Client: The target is a helix-turn-helix transcriptional regulator from Alphaproteobacteria.

Target sequence: MANKIDTIFAALADPTRRAVVEQLAAGALPVKALAEPHAMALPSFLRHIEVLETAGLVATRKQGRSRMVALKPHALAPVDGWLDSQRSLWEGRLARLEAVARRLEIETNPMPGRDAPAKPRRDPQR

Starting antibody Fv: VH: EVQLVQSGAEVKKPGDSLKISCKGSGYTFNNPLIGWVRQKPGKGLEWMGIIHEFLEEPRYSPSSLGQVSISVDKSISTAYLQWSSLKASDTAMYYCARTSDYTPGSRGYLAFAYWGQGTLVTVSS VL: QSVLTQPPSVSAAPGQKVTISCSGSNSYFRYLSFSWYQQLPETAPKLLIYENDKRLSGIPDRFSGSKSGTSATLGITGLQTGDEADYYCGTYRPYVFEWVFGTGTKVTVL

Predicted starting complex, target first:
Amino acid sequence: MANKIDTIFAALADPTRRAVVEQLAAGALPVKALAEPHAMALPSFLRHIEVLETAGLVATRKQGRSRMVALKPHALAPVDGWLDSQRSLWEGRLARLEAVARRLEIETNPMPGRDAPAKPRRDPQR
Amino acid sequence: EVQLVQSGAEVKKPGDSLKISCKGSGYTFNNPLIGWVRQKPGKGLEWMGIIHEFLEEPRYSPSSLGQVSISVDKSISTAYLQWSSLKASDTAMYYCARTSDYTPGSRGYLAFAYWGQGTLVTVSS
Amino acid sequence: QSVLTQPPSVSAAPGQKVTISCSGSNSYFRYLSFSWYQQLPETAPKLLIYENDKRLSGIPDRFSGSKSGTSATLGITGLQTGDEADYYCGTYRPYVFEWVFGTGTKVTVL
């Protein structure tokens, strides 16, 4: 089930809910185990789980006497895809900058055997 | 301790259906992920997909999506890999593998800590 | 499309050290944990190293892992004939549940 990226970010705008998602990264956990590290009453913690579930990030299910919570495998794909596209854009920009910087390095640090060093370097980061 | 025991070797023809199994033991409250890994003759390891044991919702690699089905029967702790129509290119060793459980004071990890013995599937044309 | 590239083979005499590189194809690998698997002839893979440098219980300290940027390295010191195997690196993307194995390296003990 695909979620709008806005819904995911709204659900993750809370440190408790982000910590829960991180706790679930390696597999499903009982609600009581998820709640243990958080300094709050269980009903308050369960409201966070409800927010995550309503946003489509987690699912809950009874297994024996325990209520289990799991991160849904496809839930964060929209955020991952958006971040990948942003990284690819900036990698292209950085590759162009690296090519410019390499050309400038050659121009300012000439091959051994020249009589004088290259003229004052221009700092490309300025 | 977690053990994974897979079904026996299969010799099939192109177009046959097939369902192979992976039975786990050593259950805990922390239901880890069960993955399927393919190794074609003389080739390396290729991840095919995973399934949450209790969610029963699979995730596939791009090359496996639409080509196989991954499922689980929680009542007998068994995961399955299934083809509706085998191809000769499906000839491979198929491993099931399982991630590590969460333990107090240490998060679980998603490397495949436990492996089945493998199921050899031979599809001859 | 993500690829982990390893050398096809490495070799050394008994007692020597080998290292196996594992190079990620893109910058996303910088953010991922690496694992290492040993596959002895005609056996299932066996996890050696997880989370870049953590050995499983029972794995000798002759096996070590490290990570730098988008690349990981497995080191095997005191090479023994029983180390002759195929070695695979692997990564996973925890929040999207995707795994990738490296291309594999055959270690030969001379």

Consultant: Every structure and outcome here is computed, so the verdicts reflect a model's view of the interface and not a measurement.

Client: Numbering each chain sequentially, the first design is HC Y102->P. The tyrosine, in CDR-H3, rests against the target's L29. What happens?

Consultant: It scores level with the starting design, which remains the template, the best so far on which each design is built. Proline keeps the L29 contact and also meets the target's G27. A small nonpolar ring seems to serve this loop about as well as an aromatic one.

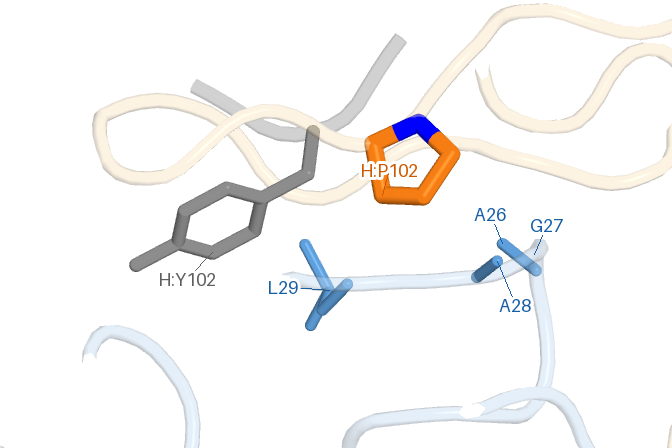
HC Y102->P beside target A26, G27, A28 and L29, with the old side chain in gray, the new one in orange and target residues in blue. Dashes in these pictures mark polar contacts in a single prediction; only those that persist from model to model count as bonds in the text.

Client: Next is HC L55->V/HC Y102->E/LC Y95->N. HC L55 touches target A70, HC Y102 touches L29, and LC Y95 lies against V21, E22, A25 and L76.

Consultant: This is predicted to weaken binding greatly, and the model cannot place the antibody reliably. Putting polar side chains against largely nonpolar surfaces is a plausible cause, but no single replacement can be blamed.

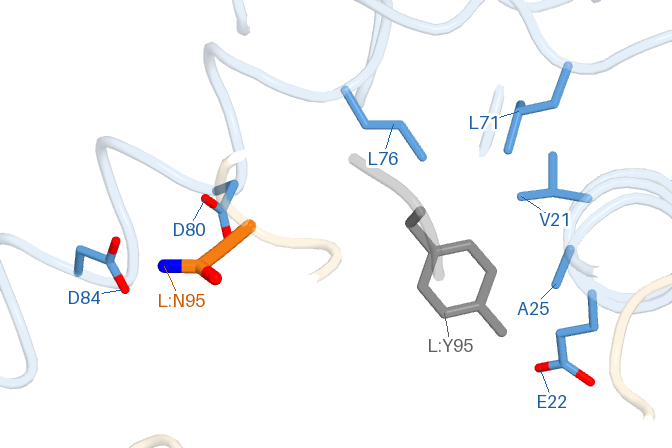
LC Y95->N overlaid on the template's pose, near target V21, E22, A25 and L76.

Client: What about HC N30->I/HC E57->G/LC P94->Y? The old residues only graze the target: HC N30 at A28, HC E57 at K72 and P73, and LC P94 at A25.

Consultant: The design scores far below the template, with no dependable binding arrangement. Such light contacts don't explain the loss. Introducing a glycine and exchanging a proline for a bulky ring could both alter loop shape.

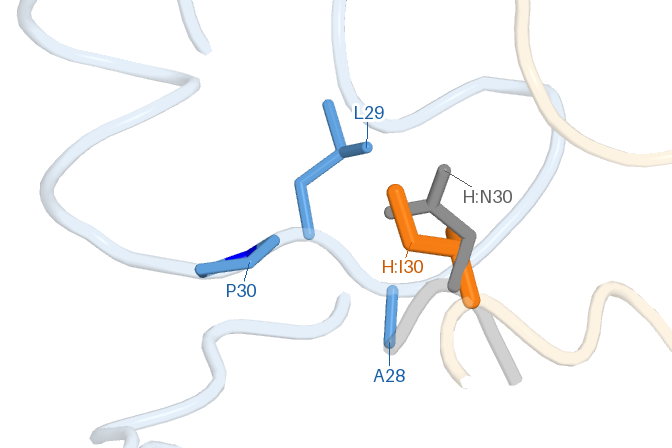
HC N30->I overlaid on the template's pose, near target A28, L29 and P30.

Client: And HC F54->V/HC E56->D/LC F97->Y? HC F54 covers target R61, Q63, M68 and A70, HC E56 has no consistent partner, and LC F97 sits against L71 and P73.

Consultant: Together they are predicted to destabilize the complex severely, leaving its geometry uncertain. Valine may be too short to reach the target's strands, or the added hydroxyl may sit poorly by L71 and P73. This design cannot separate those possibilities.

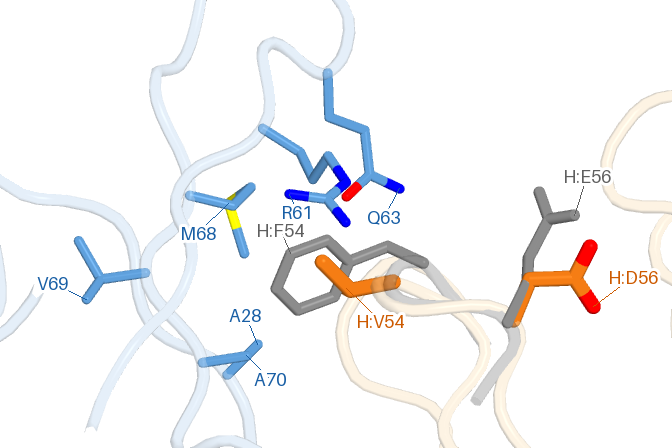
HC F54->V/HC E56->D, with target R61, Q63, M68 and A70.

Client: How does HC G108->L fare? This CDR-H3 glycine just brushes target A26.

Consultant: It scores far below the template, and no trustworthy pose emerges. There may be no room for a side chain beside A26, or the loop may need a backbone conformation that glycine adopts most easily.

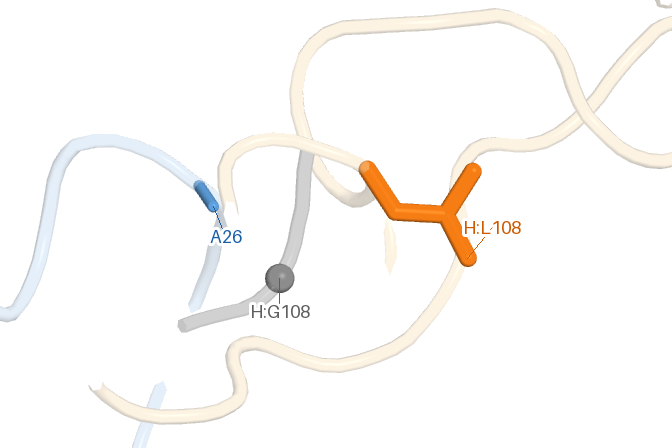
HC G108->L overlaid on the template's pose, beside target A26.

Client: Now HC H52->R/HC L55->V/LC S27->R. Both HC residues contact target A70, and LC S27 hydrogen bonds to E91.

Consultant: Binding is predicted to weaken sharply, and the new contacts cannot be read with confidence. Arginine could in principle pair with E91, but a long, charged side chain may fit badly beside A70. The individual effects remain unknown.

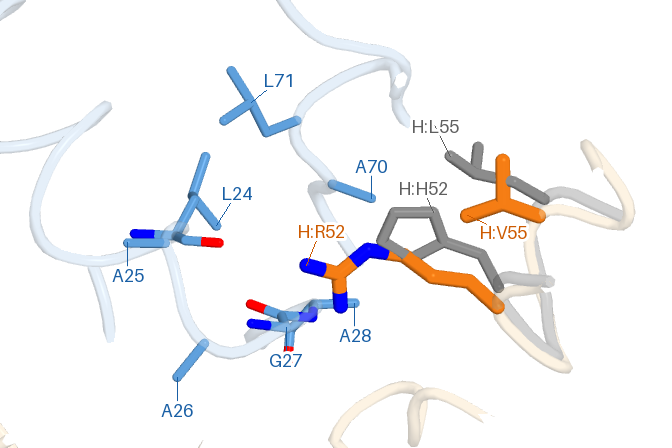
HC H52->R/HC L55->V overlaid on the template's pose, near target A26, G27, A28, A70 and L71.

Client: Take HC R59->Y/LC S27->H/LC Y95->L. HC R59 leans on target H74 and hydrogen bonds to it, LC S27 bonds to E91, and LC Y95 covers V21, E22, A25 and L76.

Consultant: The combination falls far below the template, without a settled pose. It puts hydrogen bonds and a broad aromatic contact at risk together, and any of these could account for the drop.

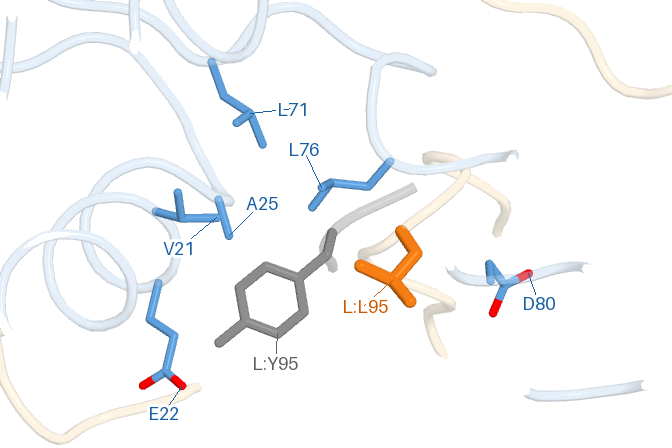
LC Y95->L among target V21, E22, A25, L71, L76 and D80.

Client: What does HC G108->M do, at the glycine that skims target A26?

Consultant: It is predicted to destabilize the complex, though less severely than leucine, and the placement is again unreliable. Unbranched methionine may be easier to accommodate, but both results suggest that this position has little tolerance for bulk.

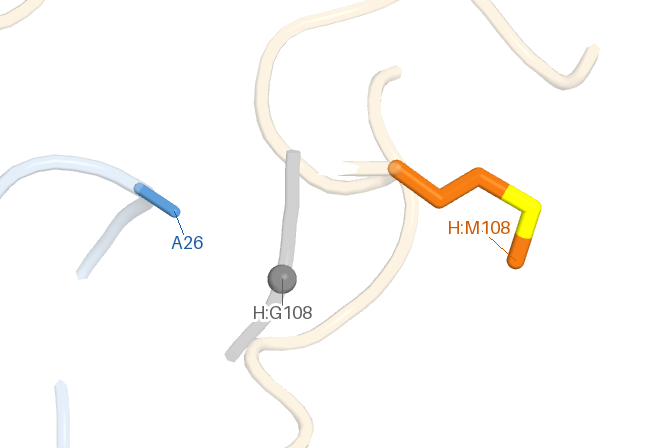
HC G108->M overlaid on the template's pose, beside target A26.

Client: Consider LC Y95->F alone. The tyrosine nestles against target V21, E22, A25 and L76.

Consultant: That scores below the template, and the model no longer settles on a pose. Only the hydroxyl is removed, so it appears to matter. The template shows no hydrogen bond from it to the target, however, so the contacts leave the reason open.

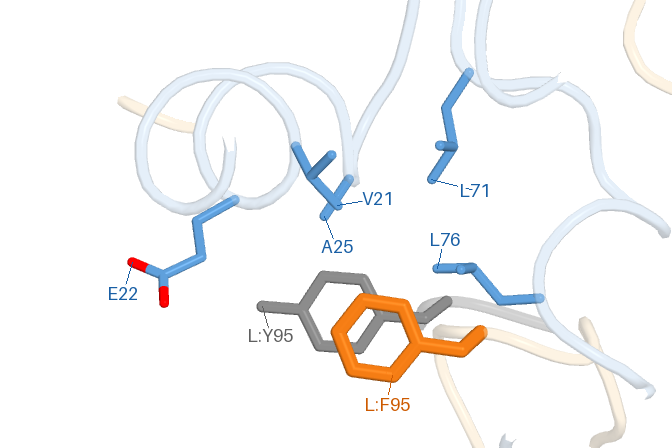
LC Y95->F among target V21, E22, A25, L71 and L76.

Client: And HC R59->T, at the arginine that lies against target H74 and hydrogen bonds to it?

Consultant: The replacement is predicted to weaken binding, with no reliable structure to inspect. Threonine can form hydrogen bonds too, but it probably lacks the reach to meet H74 from here.

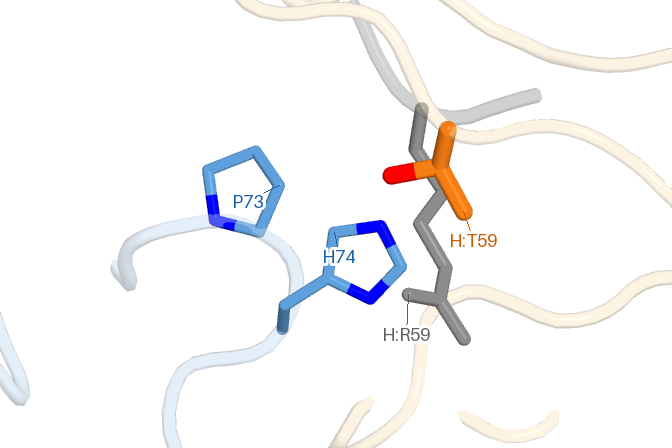
HC R59->T near target P73 and H74.

Client: Next comes LC Y28->K. This CDR-L1 tyrosine hydrogen bonds to target D80 and rests on R87.

Consultant: It is predicted to stabilize the complex, and it becomes the template. Lysine forms a salt bridge with target D84, while LC R93 loses its own bridge to D84 and LC S27 loses its bond to E91. A flexible positive side chain probably suits this acidic stretch of helix well enough to outweigh those losses.

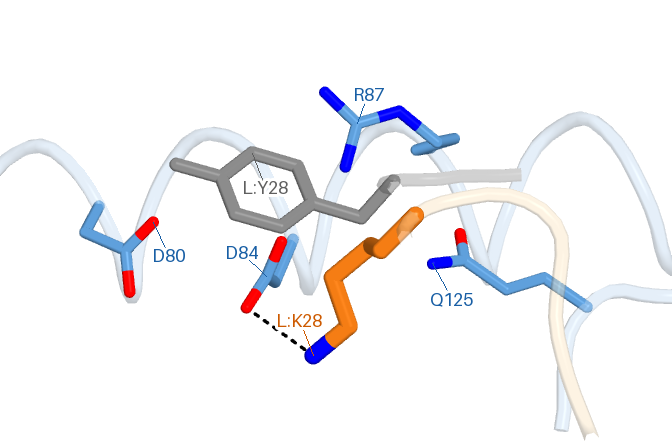
LC Y28->K with target D80, D84 and R87.

Client: With that lysine in place, what about HC F54->L? The phenylalanine now contacts target R61, M68 and A70.

Consultant: This design scores above the template and takes its place. Leucine retains only the R61 contact, but its neighbor HC L55 now reaches R61 too. The smaller side chain may let CDR-H2 settle more comfortably against the target's strands, even though it touches less itself.

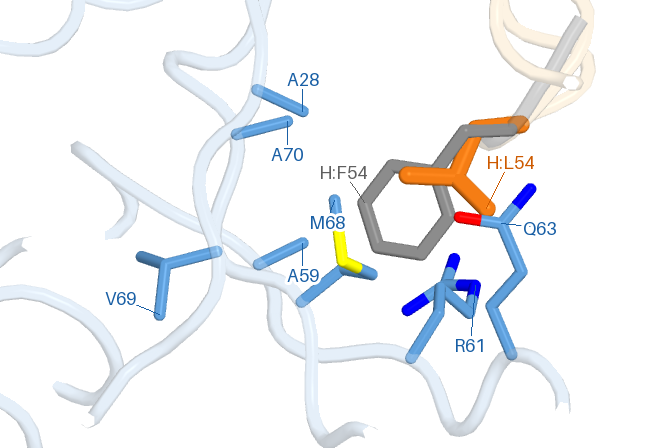
HC F54->L with target A59, R61, Q63, M68 and A70.

Client: Then HC L55->I/LC S27->K/LC F97->M. In this template HC L55 spans target A59, R61, A70 and K72, LC S27 again hydrogen bonds to E91, and LC F97 meets L71 and P73.

Consultant: The set is predicted to weaken binding, so it is not kept. Isoleucine holds A59 and R61 but trades A70 and K72 for P73. Lysine touches E91 without forming a salt bridge, and methionine keeps the phenylalanine's partners. The lost hydrogen bond or the altered packing could be responsible.

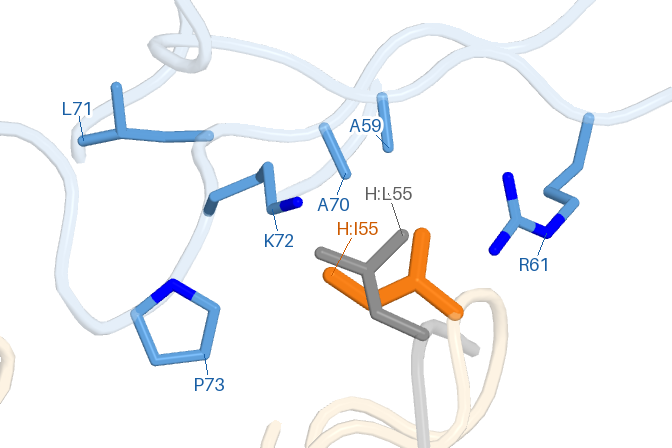
HC L55->I with target A59, R61, A70, K72 and P73.

Client: What follows from LC Y95->G, removing the ring that lies on target V21, E22, A25 and L76?

Consultant: It scores below the template, and the antibody shifts. The glycine makes a backbone hydrogen bond with L76, HC N31 bonds to Q63 and the A28 backbone, and HC L33 meets A26. Meanwhile HC E57 loses a salt bridge with K72, HC P58 a backbone bond to H74, and LC P94 its contact with A25. The tyrosine likely anchors the pose, and the new contacts apparently fail to compensate.

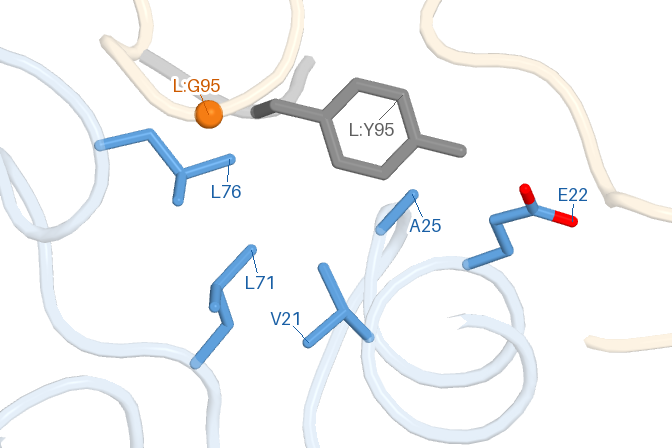
LC Y95->G with target V21, E22, A25, L71 and L76.

Client: How about HC P58->A/HC R107->N/LC P94->S? HC P58 bonds to target H74 through its backbone, HC R107 grazes A26, and LC P94 sits against A25.

Consultant: These are predicted to strengthen binding, and all are carried into a new template. Alanine keeps the H74 bond, serine keeps the A25 contact, and asparagine has no lasting partner. Elsewhere, HC N31 gains a hydrogen bond to Q63. Replacing the prolines may let the loops relax, but the credit belongs to the set.

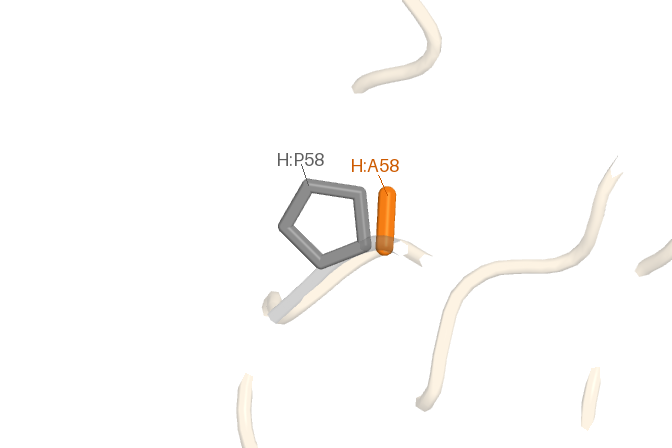
HC P58->A, with no target residue near enough to be drawn.

Client: And HC N30->T, where the asparagine lightly touches target A28?

Consultant: Predicted binding is essentially unchanged, so the template stays. Threonine skims M68 instead, and HC N31 loses its bond to Q63. That suggests neither the side chain at HC 30 nor that bond is decisive.

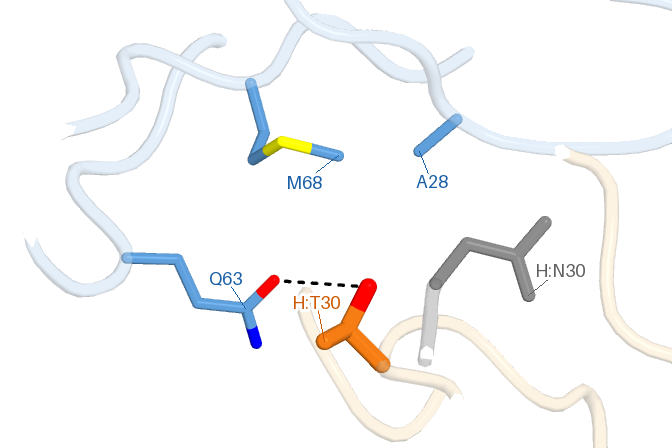
HC N30->T near target A28, Q63 and M68.

Client: Which design is best overall?

Consultant: The one carrying HC F54->L/HC P58->A/HC R107->N/LC Y28->K/LC P94->S. It scores far above the start, and its predicted interface is moderately confident.

Final sequence: VH: EVQLVQSGAEVKKPGDSLKISCKGSGYTFNNPLIGWVRQKPGKGLEWMGIIHELLEEARYSPSSLGQVSISVDKSISTAYLQWSSLKASDTAMYYCARTSDYTPGSNGYLAFAYWGQGTLVTVSS VL: QSVLTQPPSVSAAPGQKVTISCSGSNSKFRYLSFSWYQQLPETAPKLLIYENDKRLSGIPDRFSGSKSGTSATLGITGLQTGDEADYYCGTYRSYVFEWVFGTGTKVTVL

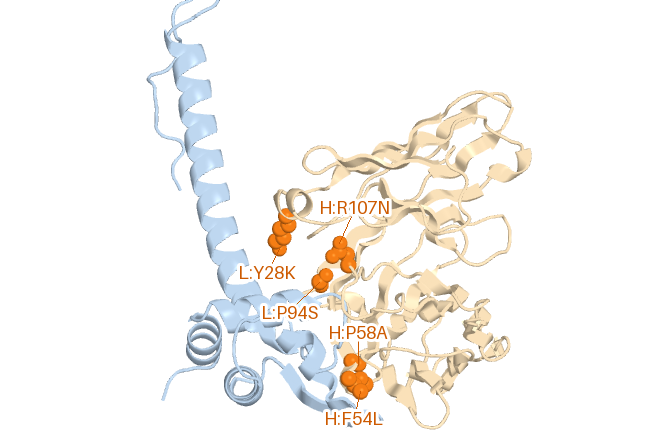
The whole final complex, with the target in pale blue, the antibody in pale orange and side chains that differ from the start as orange spheres.

Client: So what does this target want from a binder?

Consultant: The predictions favor tyrosine at LC 95 against target V21, E22, A25 and L76, with nonpolar LC V96 and LC F97 extending the contact to L71 and P73. They favor positive side chains at the acidic helix, LC K28 for D84 and LC R93 for D80, although the lysine also lies near the like-charged R87.

In CDR-H2 they favor leucine at HC 54 against R61 and the long HC R59 reaching H74. The best design also has HC L55 across the target's strands and HC E57 paired with K72, though neither is tested alone. In CDR-H3, either tyrosine or proline at HC 102 can cover L29.

They argue against bulk at HC G108, shortening HC R59 to threonine, and trimming LC Y95, even by its hydroxyl.